Researcher: The target is a FAS1 domain-containing protein: MPGIRTAKFAALLAGGVLALTLGACGDTVSSGRTGSPSTAEPTVPTAASAPEQPFGPACPAEAGRGGAGSDPVVTAASHIPQLSILVAAIGTAGLANTLDSAQAVTLFAPTDDAFAKLSEPELAALLADRDELARVVAYHVVPRRVAPTALAGAHPTLQGGDLVVTGAVDDFTVNGGAQVVCGDIGTANATVYLVDTLLVPPAR

The starting nanobody, numbered sequentially like the target, is: QVQLQESGGGLVQPGGSLRLSCAASGDISGIILMGWYRQSPGKQRELVATITSSGFTHHVYSVKGRFTISRENAKNAWYLQMNSLKPEDTGVYYCHANRLRRPLSWGQGTQVTVSS

The predicted pose of the binder on its target:
């Protein structure tokens, strides 16, 4: 039972309703009954609970299409060519089924450009070390859905360390250095935020 | 620039096999990831399989156990062996190459049609 009734209407300007203009004396009787259960809601839209559109300066066209609500997170990521290294990394780490089967996760997804900030030998070494790759991938996963309105703050990851997100609205930075370049991509079991920098777990 | 050319597509009955080939030429230095995407009618292009420069492979769940990616470094080529084909595998298959700090490189596509 959602307690959503309060959100409904502070912002509504005048669905033709309480706007009293001066000069017209039409004072009215407020018939103090709550007679109408269906207070006519205007047309307008805005159930903010579902991700309507991703936000950010670099959202791929694929992020807004393709059954995002019907595909689990790794399967959905496989439709985004800018995530090709991440999908390969998740598969090599052996985590694809785990993430696609999870009830709810948030994925901070480094783009191929984020991986490009590593040198070629560094990236090759990471992709060759399955155990370290699994640790790094797990650090990009928060084991619950986190909406943009709750994104700022500290979030424990599947790896165990925290991610610290600063910012608000549509401008977020992770760990002080990774920019969210496209956020709130919805999948069947996940919310995805694309980041421009690989997130490095704390040293062991 | 790198140029990619696919071959090996065709029409096949369910249960059949095809082998796709991708030949790379041009500036092939720095390729760190090679792979195959496909685009089925009415759907987005999706990843099918990848192989890293270190030789690690990944196959998406829908093709795991049926498709095998491999590469042949001496020919600058990689391959997708597709067995036990199903109608849902129908689509245009694109090879791709990822070089760091460069746009993704794509081939022109080869049609695979699986129909009874």
């Amino acid at each position: 039972m959602p307690g959503i009734r309060t959100a409904k209407f502070a912002a509504l300007l005048a669905g033709g309703v309480l706007a009293l203009t001066l000069g017209a004396c039409g004072d009215t009787v407020s018939s103090g009954r709550t007679g109408s259960p269906s207070t006519a809601e205007p047309t307008v839209p805005t159930a903010a609970s579902a991700p309507e559109q991703p936000f950010g300066p670099a959202c791929p066209a694929e992020a807004g299409r393709g059954g995002a609500g019907s595909d689990p997170v790794v399967t959905a990521a496989s439709h985004i060519p800018q995530l090709s290294i991440l999908v390969a990394a998740i598969g090599t780490a052996g985590l694809a089924n785990t993430l696609d089967s999870a009830q709810a996760v948030t994925l901070f997804a480094p783009t191929d450009d984020a991986f490009a900030k590593l040198s070629e030998p560094e990236l090759a070494a990471l992709l060759a070390d399955r155990d370290e790759l699994a640790r790094v991938v797990a650090y990009h996963v928060v084991p619950r859905r986190v909406a943009p309105t709750a994104l700022a703050g500290a979030h424990p990851t599947l790896q165990g360390g925290d991610l610290v997100v600063t910012g608000a609205v549509d401008d977020f930075t992770v760990n002080g250095g990774a920019q969210v370049v496209c956020g709130d991509i919805g999948t069947a079991n996940a919310t995805v935020y694309l980041v421009d920098t690989l997130l490095v777990p704390p040293a062991r | 620039q790198v140029q990619l050319q696919e071959s090996g597509g065709g029409l096949v009955q369910p249960g059949g096999s095809l082998r796709l080939s991708c030949a790379a030429s041009g500036d092939i230095s720095g390729i760190i990831l090679m792979g195959w995407y496909r685009q089925s009618p009415g759907k987005q292009r999706e990843l099918v399989a990848t192989i890293t420069s270190s030789g690690f492979t990944h196959h998406v769940y829908s093709v795991k156990g049926r498709f095998t990616i491999s590469r042949e470094n001496a020919k600058n080529a990689w391959y997708l062996q597709m067995n036990s084909l199903k109608p849902e595998d129908t689509g245009v298959y694109y090879c791709h190459a990822n070089r760091l700090r460069r746009p993704l490189s794509w081939g022109q596509g080869t049609q695979v049609t699986v129909s009874s």

Modeller: Every structure and binding effect here is predicted, not measured.

Researcher: Would ordering isoleucine in place of Phe56 and tyrosine in place of Arg101 give me a better binder?

Modeller: No, a far worse one is predicted. In CDR2, Phe56 rests against the target's Thr92, Leu127 and Ala128, while Arg101 in CDR3 hydrogen-bonds to the backbone of Ala116 and Leu118. Tyrosine lacks arginine's flexible reach, but this candidate has no reliable placement, and neither mutation can be singled out.

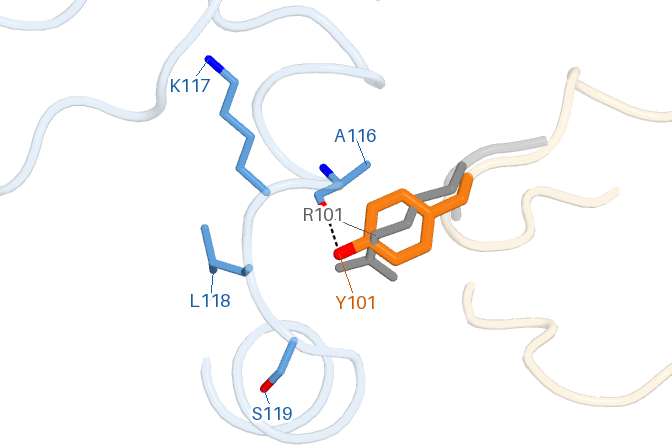
Tyrosine in place of Arg101 near Ala116 and Leu118, with the old side chain gray, the new one orange and target residues blue. Only one of the repeated predictions is pictured each time, with dashes for its possible hydrogen bonds; the text counts only contacts that most of the models share.

Researcher: Can a candidate with isoleucine in place of His58 out-bind the starting design?

Modeller: No, it is predicted to fall far short. His58 in CDR2 lies against the target's helical Val87 and Gly91, and with isoleucine no dependable complex emerges. Glycine leaves the helix backbone exposed, which may suit a polar side chain better than a branched hydrocarbon.

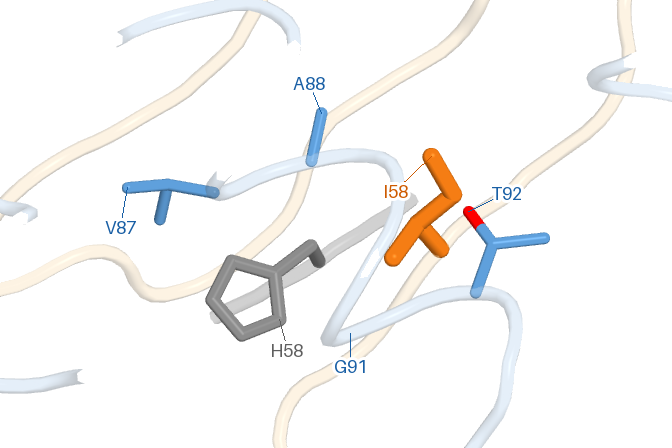
Isoleucine in place of His58, with the target's Val87, Ala88, Gly91 and Thr92.

Researcher: I'm worried alanine in place of Leu100 might wreck binding. Should I be?

Modeller: No, it is predicted to enhance it. Leu100 in CDR3 meets the target's Ala116, Glu120 and Leu123, whereas alanine keeps only Glu120. The binder's Thr50 gains contact with Ala88, though its Ile32 loses Ile85. Less bulk may let the nanobody settle more comfortably. This becomes the best design so far, and later candidates build on it.

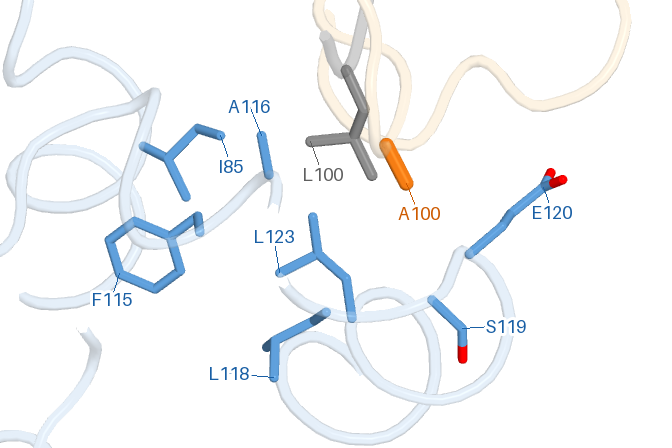
Alanine in place of Leu100, with the target's Ala116, Glu120 and Leu123.

Researcher: Any binding benefit from isoleucine in place of Phe56 with glycine in place of Arg102?

Modeller: None, the pair is a predicted liability. Isoleucine keeps the target's Thr92 and Ala128 but loses Arg130, which Phe56 reaches in the best design so far. The binder's Ser54 also leaves Ala128. Position 102 in CDR3 has no lasting contact either way. Thinner CDR2 packing could be responsible, though the mutations aren't separated.

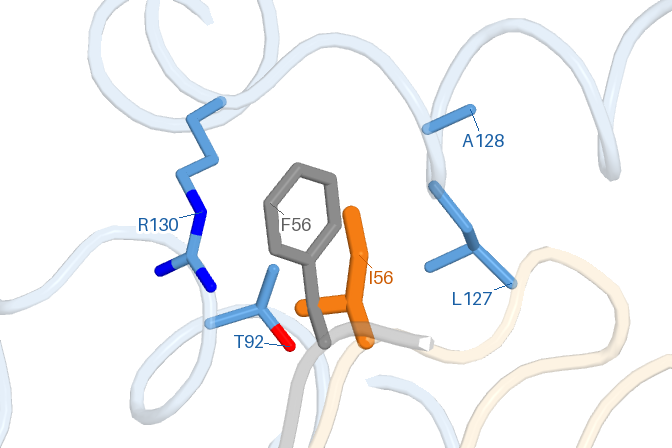
Isoleucine in place of Phe56, with the target's Thr92, Leu127, Ala128 and Arg130.

Researcher: Good or bad for binding: tyrosine in place of Leu33 and phenylalanine in place of Thr52?

Modeller: Very bad, by prediction. Leu33 in CDR1 fits against the target's Ile85 and Ala88, and Thr52 in CDR2 only grazes Thr92 and Leu127. The candidate can't be positioned with confidence. Two aromatic rings may be too much bulk against these helices.

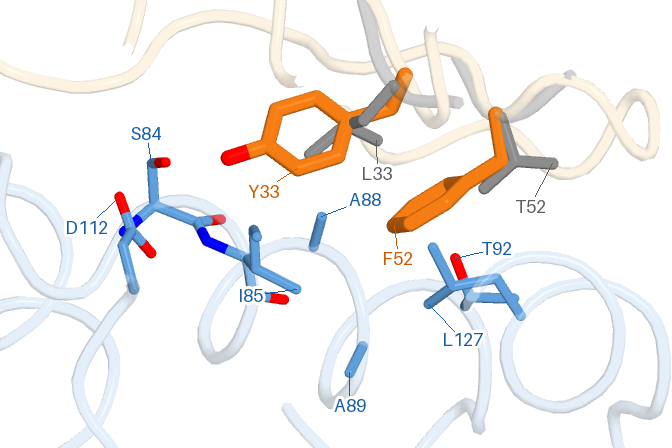
Tyrosine in place of Leu33 and phenylalanine in place of Thr52, laid onto the earlier pose near the target's Ile85, Ala88, Thr92 and Leu127.

Researcher: Would I get a better binder by ordering asparagine in place of Ser54?

Modeller: No, a worse one is expected. Both side chains at this CDR2 position touch the target's Ala128, so the contacts don't explain the drop.

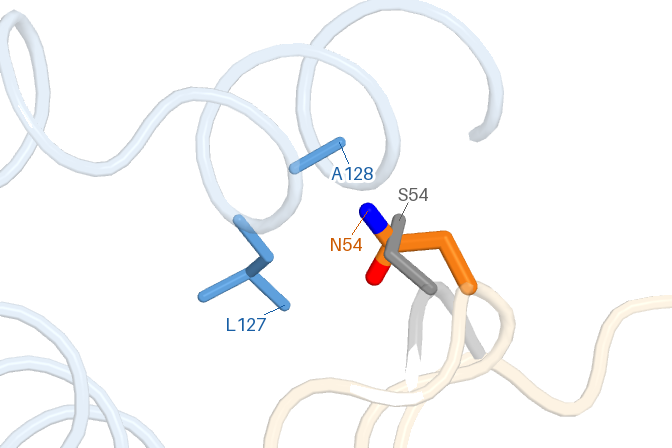
Asparagine in place of Ser54, with the target's Leu127 and Ala128.

Researcher: Can isoleucine in place of Phe56 with asparagine in place of His58 out-bind the best design so far?

Modeller: Yes, the prediction says it can. Asn58 keeps histidine's contact with the target's Gly91 and adds hydrogen bonds to the backbone of Ala88 and Thr92, and to Thr92's side chain. A small amide, able to donate and accept, suits these polar groups. Ile56 again gives up Arg130, and the binder's Ser54 slips off Ala128. The new bonds are a plausible cause, though asparagine isn't tested alone. Both mutations carry forward.

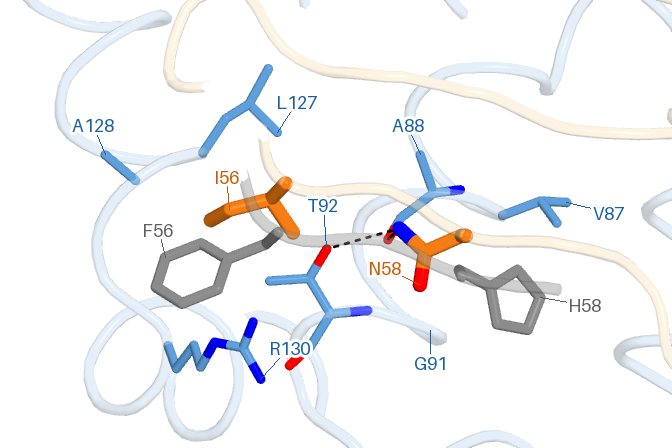
Isoleucine in place of Phe56 and asparagine in place of His58, with the target's Ala88, Gly91, Thr92 and Ala128.

Researcher: Should I worry that arginine in place of Gly30 might wreck binding?

Modeller: Yes, binding is predicted to worsen sharply. Gly30 in CDR1 only brushes the target's Glu120, and arginine forms a salt bridge with it. But the binder's Asn58 and Arg101 lose their backbone bonds to Ala88 and Lys117 respectively, and its Tyr37 leaves Pro81. An exposed salt bridge may not repay that disturbance, or the loss of glycine's flexibility.

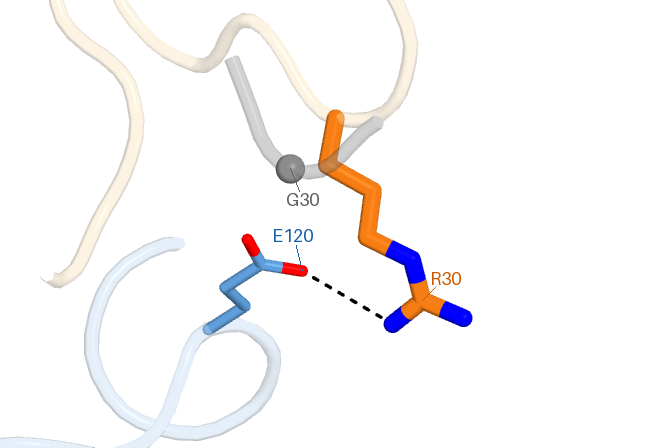
Arginine in place of Gly30, with the target's Glu120.

Researcher: Is there any benefit from tyrosine in place of Ser53?

Modeller: None, it's a liability in the prediction. Ser53 in CDR2 skims the target's Ala124, while tyrosine finds no stable partner. The binder's Asn58 also loses its hydrogen bonds to Ala88 and Thr92, suggesting that the ring unsettles the loop.

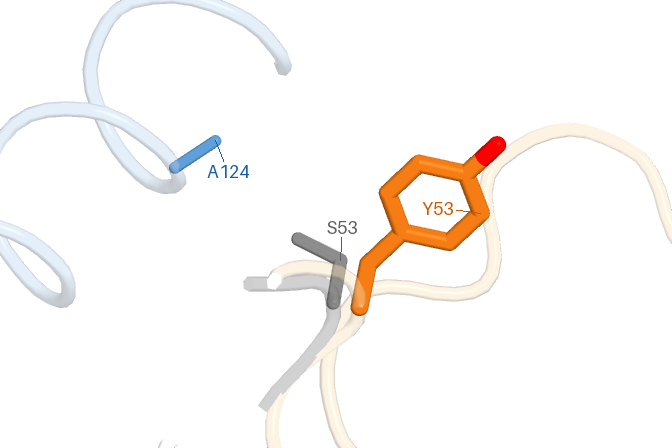
Tyrosine in place of Ser53, with the target's Ala124.

Researcher: Good or bad: phenylalanine in place of Ile32 and histidine in place of Leu33?

Modeller: Bad, by a large predicted margin. In CDR1, Phe32 adds the target's Ile85 and Ala116 to isoleucine's Leu123 contact, while His33 keeps Ile85 but trades Ala88 for Ser84. Elsewhere, the binder's Ser53 gains a hydrogen bond to Glu120, but its Ile56 loses Thr92 and framework contacts rearrange. Rigid rings may fit this hydrophobic patch less well than aliphatic chains.

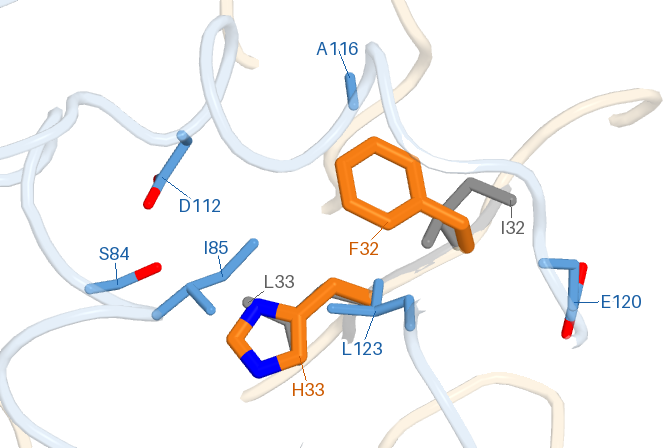
Phenylalanine in place of Ile32 and histidine in place of Leu33, with the old binder laid onto the new pose near the target's Ser84, Ile85 and Leu123.

Researcher: Would ordering valine in place of Asn58 give me a better binder than I have now?

Modeller: No, the model gives a much worse one. Valine touches the target's Ala88, but its side chain cannot replace asparagine's hydrogen bonds. The nanobody shifts, and its Ile32 and Leu33 lose Leu123 and Ala88 respectively. Together with the isoleucine result, this suggests that position 58 needs a polar group.

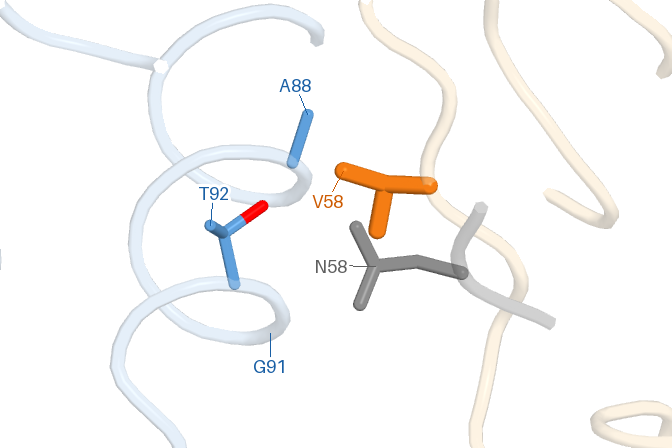
Valine in place of Asn58, with the target's Ala88, Gly91 and Thr92.

Researcher: Can leucine in place of Asn98 with isoleucine in place of Leu104 beat the best design so far?

Modeller: No, it falls far short in the prediction. In CDR3, Asn98 hydrogen-bonds to the target's Ser84 and Asp112 and lies against Ile85, while Leu104 only grazes Pro81 and Asp112. No trustworthy arrangement emerges for the candidate. Leucine cannot satisfy those polar partners, which is the likelier cause, though the mutations come together.

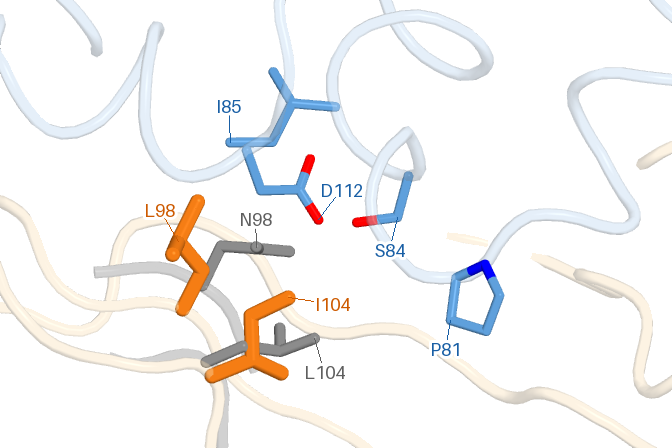
Leucine in place of Asn98 and isoleucine in place of Leu104, with the target's Pro81, Ser84, Ile85 and Asp112.

Researcher: I'm worried about glutamine in place of Ser54. Should I be?

Modeller: Yes, predicted binding worsens. Serine now only brushes the target's Ala128, and glutamine adds just a glancing touch on Ala124. The contacts say little, but both amides tried here fare worse, so a small residue may suit this spot.

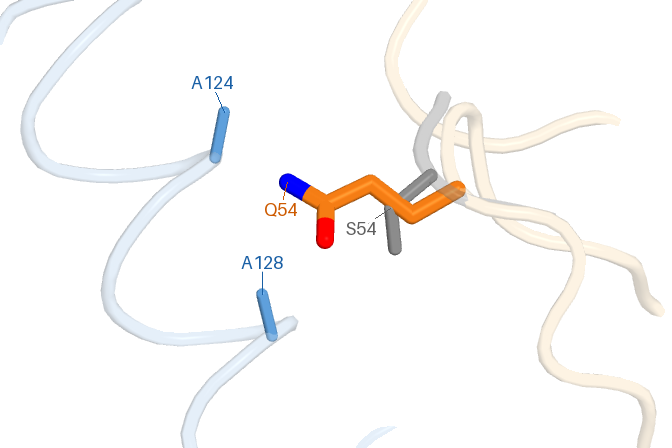
Glutamine in place of Ser54, with the target's Ala124 and Ala128.

Researcher: Any benefit from glutamate in place of Gly30 and glycine in place of Ala100?

Modeller: None, they are expected to hurt. Glu30 loses glycine's faint contact with the target's Glu120, perhaps because like charges repel. Gly100 gives up alanine's Glu120 contact and only skims Asp112, Asp113 and Ala116. The binder's Asn58 loses its bonds to the target backbone too. Either mutation could be responsible.

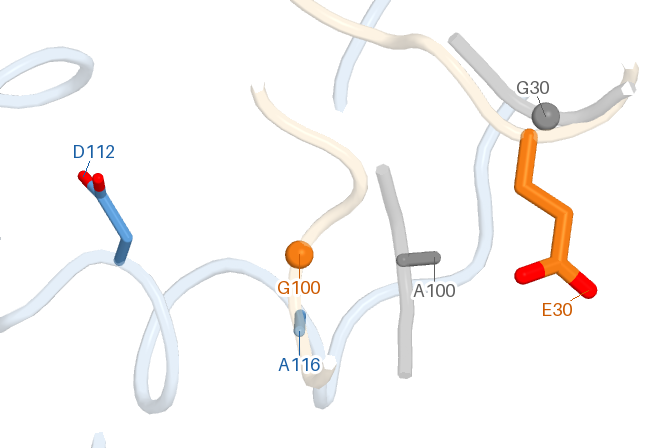
Glutamate in place of Gly30 and glycine in place of Ala100, with the old binder laid onto the new pose near the target's Asp112 and Ala116.

Researcher: Good or bad for binding: tyrosine in place of Ile32 and arginine in place of Ala100?

Modeller: Very bad, according to the model. Tyr32 keeps the target's Leu123 and adds Ile85. Arg100 keeps Glu120, adds Ser119 and hydrogen-bonds to the Leu118 backbone. Yet the binder's Leu33 leaves Ala88, and its Asn58 loses the bond to Thr92's backbone. The added bulk may pry established contacts apart.

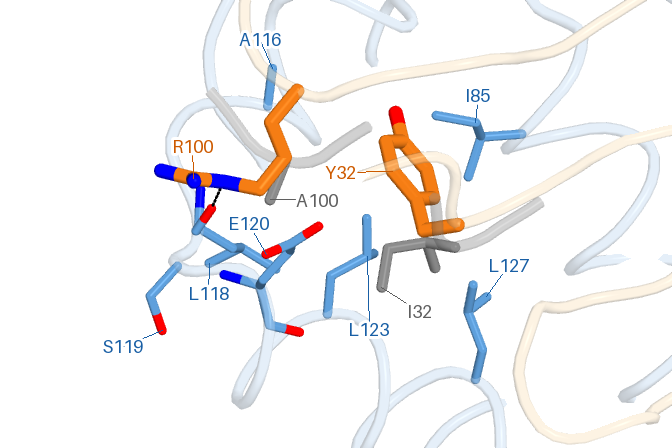
Tyrosine in place of Ile32 and arginine in place of Ala100, with the target's Ile85, Leu118, Glu120 and Leu123.

Researcher: Would ordering glycine in place of Arg102 and methionine in place of Leu104 give me a better binder?

Modeller: Yes, a better one is predicted. Gly102 gives up arginine's faint touch on the target's Ala116, and Met104 brushes Ser84 as well as Pro81 and Asp112. The binder's Ile32 and Leu33 regain Ile85 and Ser84 respectively, though its Arg101 loses the Lys117 backbone bond. A more pliable CDR3 may let CDR1 seat better. Neither mutation is isolated, and Gly102 also appears in an earlier, weaker candidate. Both carry forward.

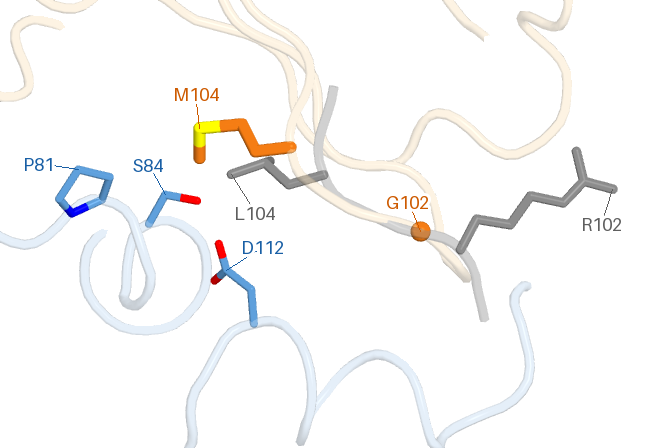
Methionine in place of Leu104 and glycine in place of Arg102, with the target's Pro81, Ser84 and Asp112.

Researcher: Which design is best overall?

Modeller: That last candidate, with Ile56, Asn58, Ala100, Gly102 and Met104. It is predicted to bind far better than the start, with a confidently modelled interface. Its sequence is: QVQLQESGGGLVQPGGSLRLSCAASGDISGIILMGWYRQSPGKQRELVATITSSGITNHVYSVKGRFTISRENAKNAWYLQMNSLKPEDTGVYYCHANRARGPMSWGQGTQVTVSS

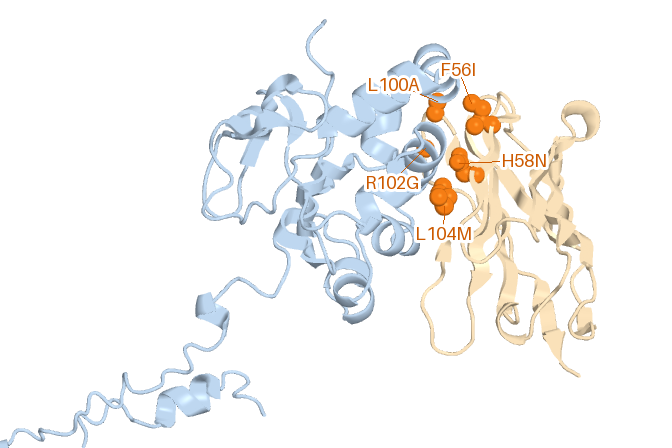
The final complex, with the target pale blue, the binder pale orange and side chains that differ from the start as orange spheres.

Researcher: What does this target want from a binder?

Modeller: The predictions favor compact hydrophobic contacts flanked by well-placed hydrogen bonds. Aliphatic Ile32 and Leu33 on the binder cover the target's Ser84, Ile85, Ala88 and Leu123, and Ile56 meets Thr92 and Ala128. Asparagine suits position 58, bonding to Ala88 and Thr92, and position 98, bonding to Ser84 and Asp112. The framework contributes too: Arg45, Glu46 and Leu47 engage the target's Ser78 and His79, and Trp106 meets Pro81.

They also favor small residues around the edge: glycine at 30, serine at 53 and 54, and alanine at 100. They argue against branched hydrocarbons at 58 and, less directly because those mutations come in pairs, against rings at 32 and 33 or leucine at 98. Above all, they disfavor larger side chains that win a new contact, even a salt bridge, while disturbing Asn58's hydrogen bonds or the CDR1 packing.